The target was the putative membrane protein YkoI from Rhizobium.

Target sequence: MVRLIAISLLVCATSYAQAAEDSDLAREAMKRGEILPLSRILSIAEQATGGRMMDLQLDRHGGRYVYDLKMIDTKGQMIELKLDASNGRILKQETDD

Starting minibinder sequence: EEEEEEELFKLLLELVMEVMEPSMSEDQRETMKKIFSQYPDPEEATEKFIDRIEHLKDNGVDDDVVNDVLLFFLAYNKIRRRLLRQ

All structures and binding outcomes described here were predicted by computation, and none was measured.

## Step 1: position 54

The starting design, the first reference, received E to Q at position 54 in helix 3. Binder E54 had formed a salt bridge with target R52 while lying near the like-charged target E46. The variant ranked about the same and was not kept. Q54 only grazed both residues, so losing an attraction may have been offset by relieving a repulsion.

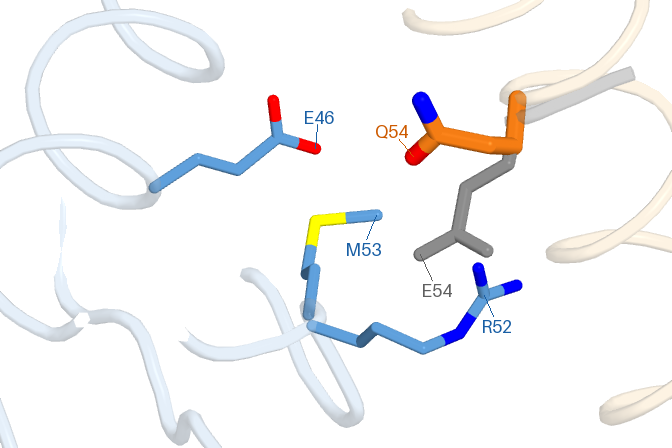
E to Q at position 54, with the old side chain in gray, the new in orange, and target E46, R52 and M53 in blue. Throughout, dashed lines are the polar contacts of just the one model drawn; the text counts only contacts that most of the models share.

## Step 2: position 70

The change was L to Y at position 70 in helix 4, where leucine had rested against target L38. The design ranked far worse and was discarded. It could not be placed reliably on the target, possibly because the large, polar-tipped ring did not fit a space suited to leucine.

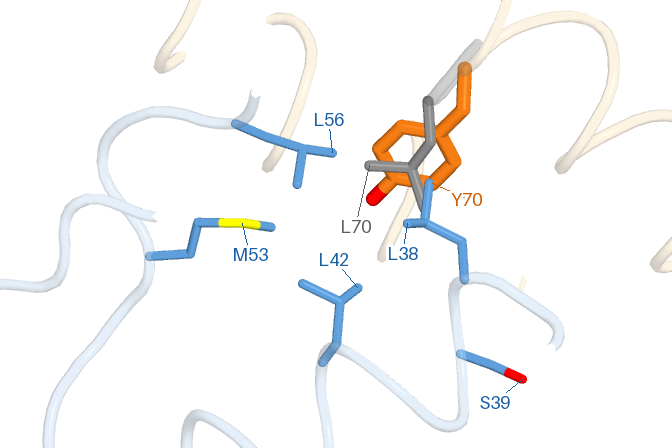
L to Y at position 70, with target L38, S39, L42, M53 and L56.

## Step 3: position 75

A to G at position 75 removed a helix 4 methyl group that had touched target A19. The modelled interaction got weaker, and the reference stood. No dependable binding geometry emerged. Glycine probably gave up a close nonpolar contact and made the helix more flexible.

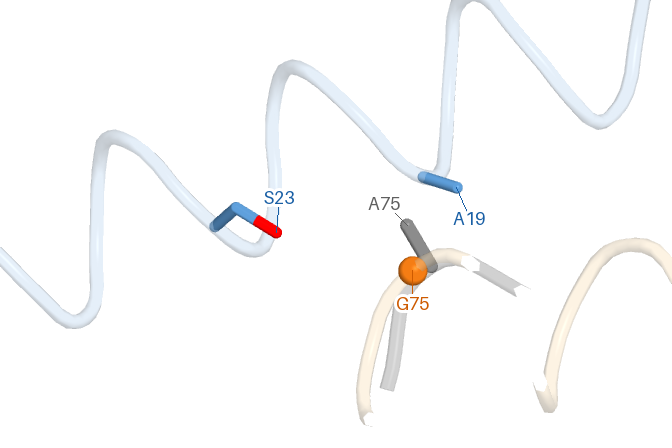
A to G at position 75, beside target A19 and S23.

## Step 4: positions 54, 63 and 73

This step combined E to Q at position 54, D to Q at position 63 and F to I at position 73. Binder E54 had paired with target R52; in helix 4, D63 had brushed target S39 and F73 had lain against target M53 and L56. The combination ranked far lower and was dropped. Its placement was uncertain. Since the first change had been neutral alone and D63 was peripheral, loss of the aromatic ring was the likeliest cause, though it was not isolated.

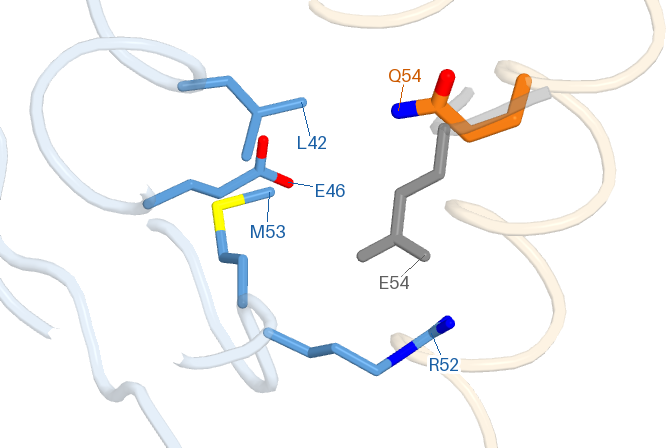
E to Q at position 54, with target L42, E46, R52 and M53.

## Step 5: positions 18, 20 and 83

Helix 1 received E to V at position 18 and M to Q at position 20, and helix 4 received L to I at position 83. Binder E18 had lacked a consistent partner, M20 had skimmed target S23 and R27, and L83 had contacted target C12. The ranking hardly moved, so the reference remained. Q20 lightly touched target Y16, while V18 and I83 made no lasting contact, suggesting that little depended on the original side chains.

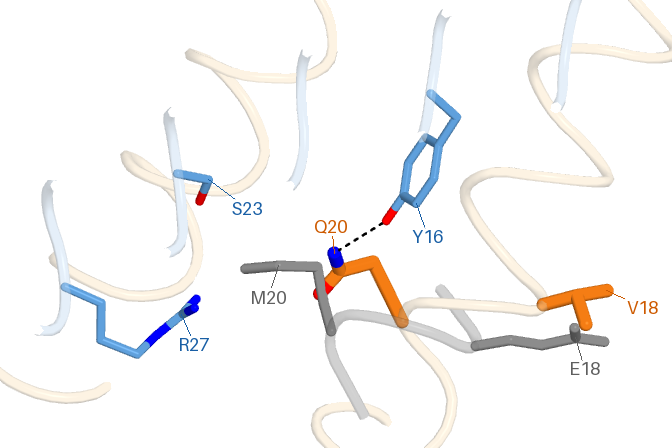
M to Q at position 20 and E to V at position 18, with target Y16, S23 and R27.

## Step 6: positions 67, 71 and 78

The changes, all in helix 4, were N to I at position 67, L to Y at position 71 and K to P at position 78. Binder N67 had hydrogen-bonded to target S39 and the backbone of L38 and S39. L71 had nestled among target A26, R27, M30 and L38, and K78 had formed a salt bridge with target D22. The variant ranked far worse and was set aside. No trustworthy complex was predicted. Lost polar bonds, crowding by tyrosine and helix disruption by proline could each have contributed.

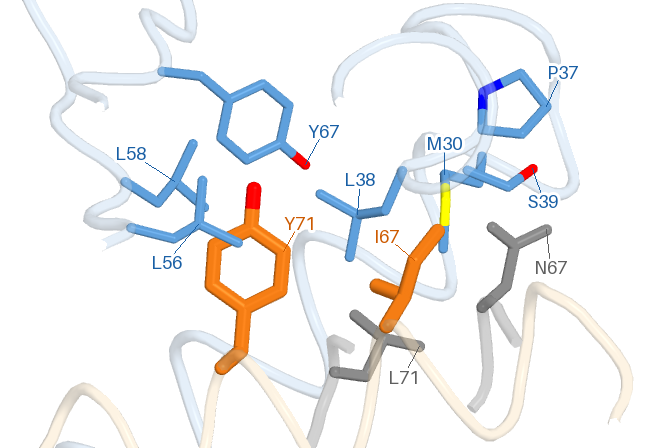
L to Y at position 71 and N to I at position 67, overlaid on the reference pose, with target M30, P37, L38 and S39.

## Step 7: position 12

L to I at position 12 altered a helix 1 residue that had leaned on target C12. This design ranked lower and was not retained. Its position on the target was unresolved, so contacts offered no explanation. Isoleucine branches next to the backbone and may have fitted this spot in the helix poorly.

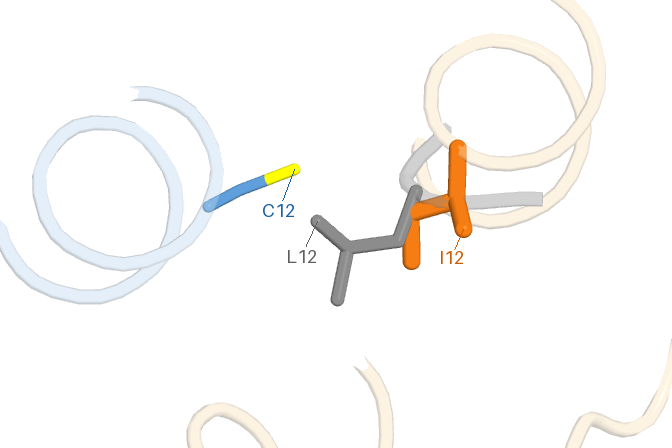
L to I at position 12, beside target C12.

## Step 8: position 15

The next change was L to V at position 15 in helix 1. Binder L15 had met target Y16 through packing and a backbone hydrogen bond. The modelled interaction stayed about as strong, leaving the reference in place. V15 still lay against Y16, without the hydrogen bond, so a smaller nonpolar group apparently sufficed.

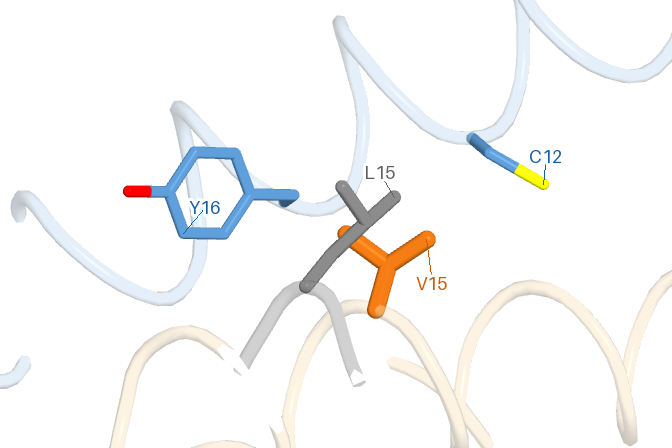
L to V at position 15, with target C12 and Y16.

## Step 9: position 77

N to I at position 77 replaced a helix 4 residue that had hydrogen-bonded to target D55 and the backbone of target L56. The result ranked worse and was not carried forward. The prediction settled on no clear arrangement. Isoleucine's side chain cannot form hydrogen bonds, and its nonpolar bulk probably suited the charged D55 poorly.

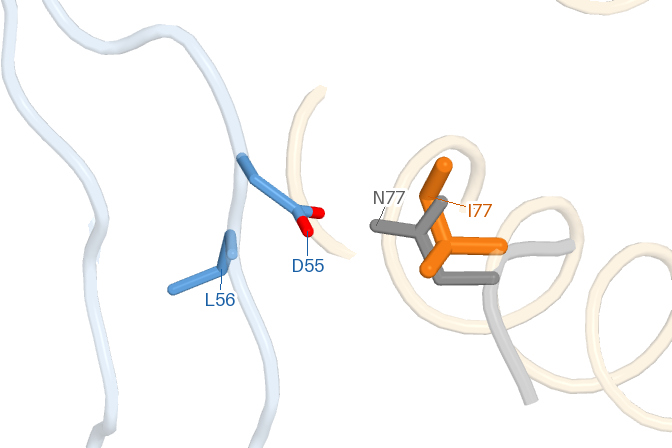
N to I at position 77, with target D55 and L56.

## Step 10: positions 50, 63 and 75

I to S at position 50 was combined with D to E at position 63 and A to G at position 75. Binder I50, in helix 3, had contacted target M53 and M54, D63 had grazed target S39, and A75 had touched target A19. The design ranked lower, and the reference was kept. Its binding mode was uncertain. The glycine had been harmful alone and could account for the decline, leaving the other changes unresolved.

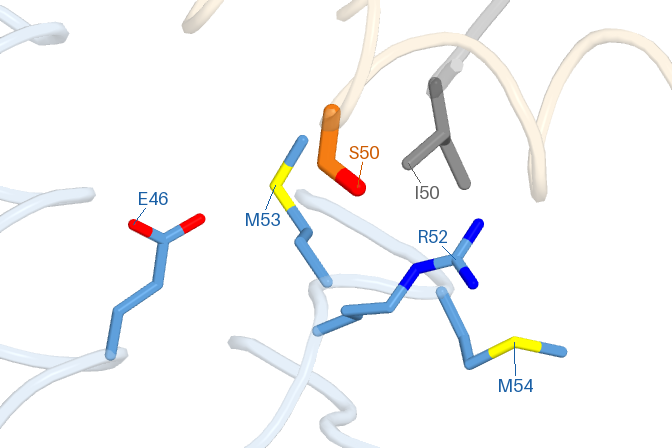
I to S at position 50, with target E46, R52, M53 and M54.

## Step 11: positions 12, 80 and 81

This step made L to F at position 12, R to E at position 80 and R to Y at position 81. Binder L12 had contacted target C12. In helix 4, R80 had only just reached target D55, while R81 had formed a salt bridge with it and touched target Q57. The modelled interaction weakened, and none of the changes was kept. No reliable placement was found. Swapping positive charge for negative near D55 was a plausible cause, as was extra bulk at position 12.

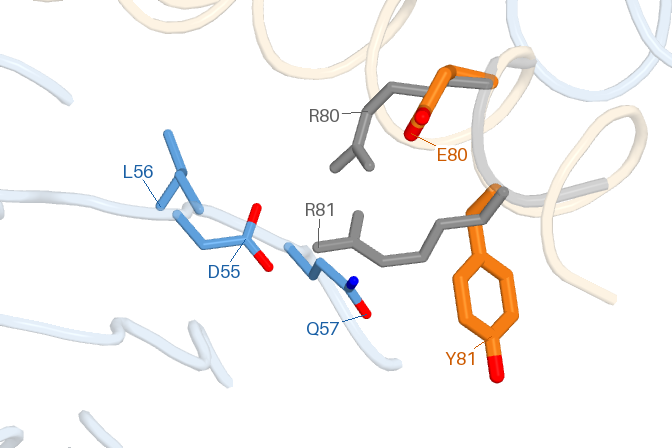
R to Y at position 81 and R to E at position 80, with target D55, L56 and Q57.

## Step 12: position 63

D to E at position 63 was tested alone, lengthening a helix 4 side chain that had scarcely reached target S39. The variant ranked about level with the reference and did not replace it. E63 pressed against S39 and hydrogen-bonded to it. Such a bond at the interface edge may have gained little over bonding with water.

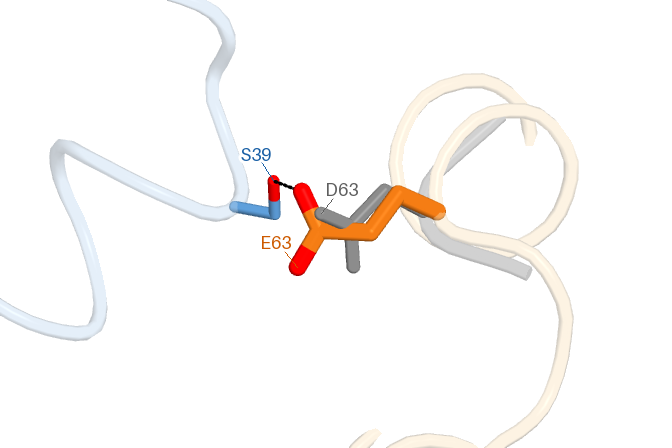
D to E at position 63, beside target S39.

## Step 13: positions 73, 74 and 78

Helix 4 received F to L at position 73, L to K at position 74 and K to R at position 78. Binder F73 had contacted target M53 and L56, L74 had lain along target L56, Q57 and L58, and K78 had paired with target D22. The modelled interaction got far weaker, and the variant was dropped. Its docking was unreliable. Burying lysine's charge among leucines seemed the most likely fault, although the changes could not be separated.

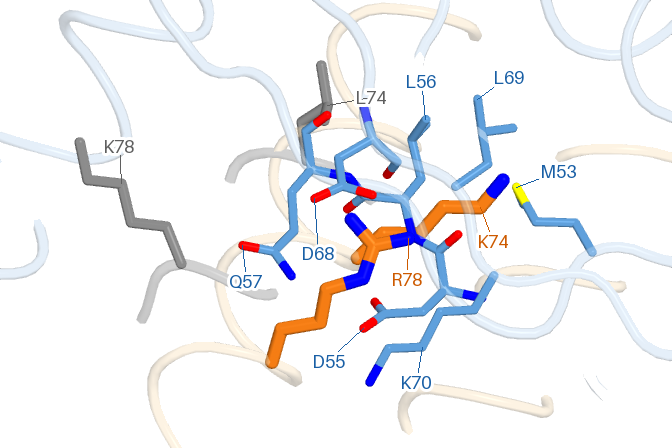
K to R at position 78 and L to K at position 74, overlaid on the reference pose, with target M53, D55, L56 and Q57.

## Step 14: position 77

N to S at position 77 shortened the side chain that had hydrogen-bonded to target D55 and the target L56 backbone. The design ranked far better and became the reference. S77 kept only the bond to D55. Binder L70 gained contact with target S39 and binder F73 with target D55, while binder I79 lost contact with target Y16. A small hydroxyl-bearing residue may have let helix 4 settle closer while still satisfying D55, which isoleucine could not do.

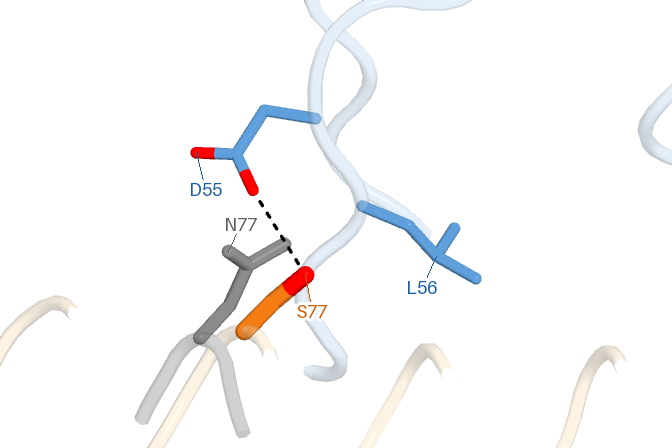
N to S at position 77, with target D55 and L56.

## Step 15: position 16

On the reference carrying S77, V to L at position 16 enlarged a helix 1 residue that had touched target Y16. The ranking was essentially unchanged, and valine was retained. Binder L16 still met target Y16, but binder E54 lost its packing against target R52, and binder R82 its hydrogen bond to target S15. The site appeared to accept either nonpolar side chain.

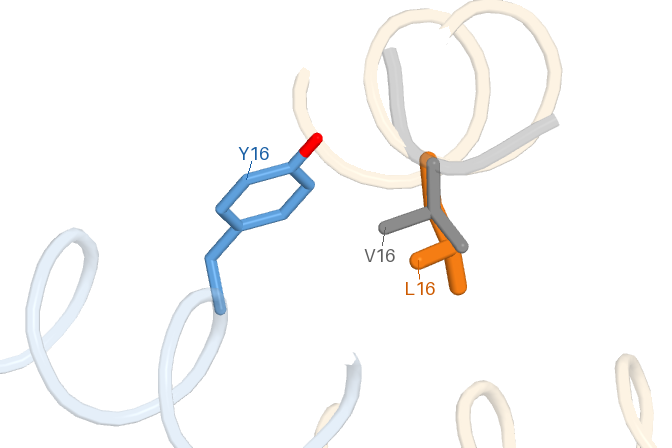
V to L at position 16, beside target Y16.

## Step 16: position 70

The change was L to I at position 70, where the reference leucine had contacted target L38, S39 and L42. The variant ranked far lower and was discarded. I70 retained only L38; binder L71 also lost contact with target A26, and binder K78 with target A19. Together with the tyrosine result, this suggested that the site needed leucine's shape and reach as well as its nonpolar character.

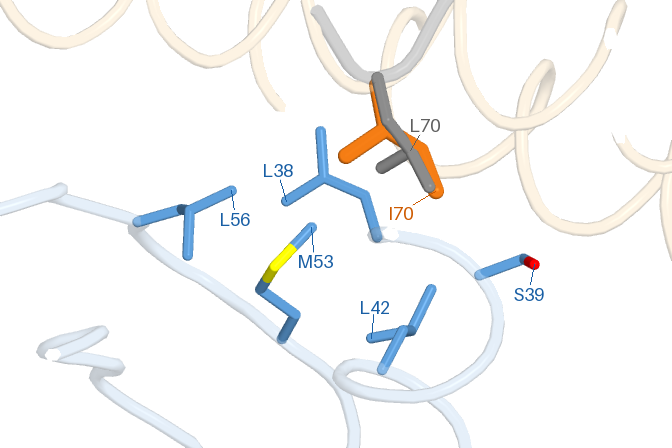
L to I at position 70, with target L38, S39, L42, M53 and L56.

## Step 17: positions 47, 73 and 78

This step joined E to D at position 47, F to Y at position 73 and K to E at position 78. Binder E47, in helix 3, had skimmed target R52, and F73 had lain against target M53, D55 and L56. K78 had touched target Q18 and A19 and paired with target D22. The design ranked far worse, so the reference stood. No credible bound arrangement emerged. Repulsion between E78 and target D22 was a likely contributor, though the tyrosine hydroxyl might also have interfered.

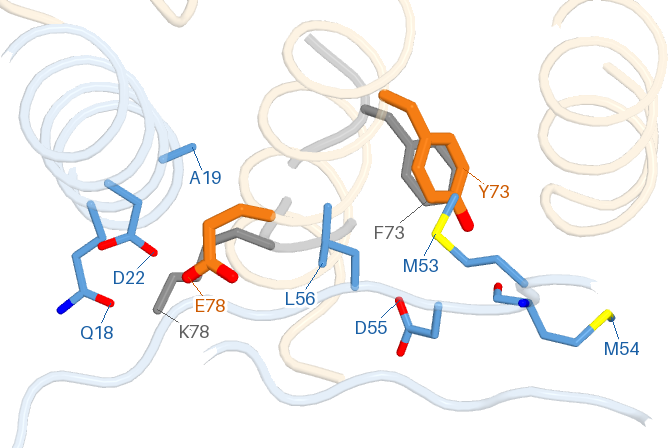
F to Y at position 73 and K to E at position 78, overlaid on the reference pose, with target Q18, A19, D22, M53, D55 and L56.

## Step 18: positions 12, 21 and 83

The changes were L to A at position 12, E to S at position 21 and L to I at position 83. In helix 1, binder L12 had contacted target C12 and Y16, and E21 had lacked a stable partner; L83 had touched target C12. The variant ranked higher and became the reference.

A12 only brushed its former partners, S21 stayed free, and I83 met target S15. Binder L8 and L11 gained contact with target S8 and C12 respectively, and binder S23 hydrogen-bonded to target R27, while binder I79 lost target A19. The small, helix-favoring alanine may have let helix 1 reseat, but no change could be credited individually.

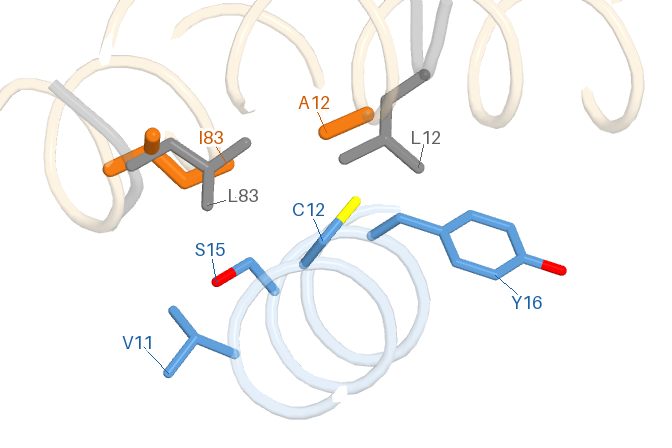
L to I at position 83 and L to A at position 12, with target V11, C12, S15 and Y16.

## Step 19: position 79

I to M at position 79 replaced a helix 4 residue that had rested on target S15. The modelled interaction became weaker, and isoleucine was kept. M79 contacted target Y16 instead, and binder K78 gained packing against target D22. These contacts did not clearly explain the decline, although ordering the flexible methionine may have carried a cost.

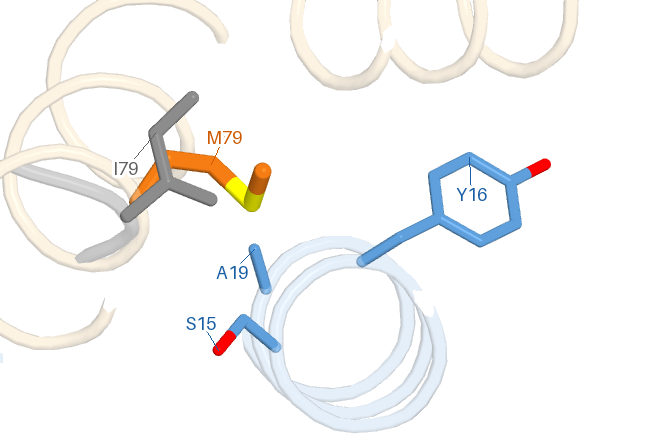
I to M at position 79, with target S15, Y16 and A19.

## Final design and target preferences

The best design was the reference from step 18, which ranked far better than the start and had a confidently predicted interface. It carried L to A at position 12, E to S at position 21, N to S at position 77 and L to I at position 83.

Final sequence: EEEEEEELFKLALELVMEVMSPSMSEDQRETMKKIFSQYPDPEEATEKFIDRIEHLKDNGVDDDVVNDVLLFFLAYSKIRRRILRQ

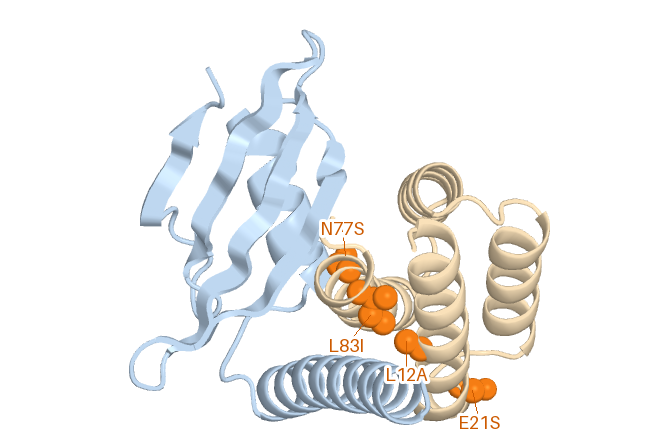
The final complex, with the target in pale blue, the binder in pale orange and side chains differing from the start as orange spheres.

The predictions favored an interface built on binder helix 4. Its nonpolar core placed L70 against target L38 and L42, L71 against target A26, M30 and L38, F73 and L74 along the target strand from M53 to L58, and A75 against target A19. Single changes supported leucine at 70, alanine at 75, isoleucine at 79 and, most strikingly, a small hydrogen-bonding serine at 77 facing target D55. Support for L71, F73 and L74 came only from contacts and combined changes, as did that for N67 bonding to the target L38 and S39 backbone, K78 pairing with target D22, and R80 and R81 near target D55.

On the flanks, the favored design set nonpolar helix 1 residues against target C12 and Y16, with some latitude in size at positions 15 and 16. Helix 3 offered D51 and E54 to target R52 and K57 to target E46, although the charge at 54 appeared dispensable.

The predictions disfavored tyrosine or isoleucine at 70, glycine at 75, isoleucine at 12 or 77, and methionine at 79. Less directly, they argued against a buried charge at 74, proline at 78, and acidic side chains facing target D22 or D55.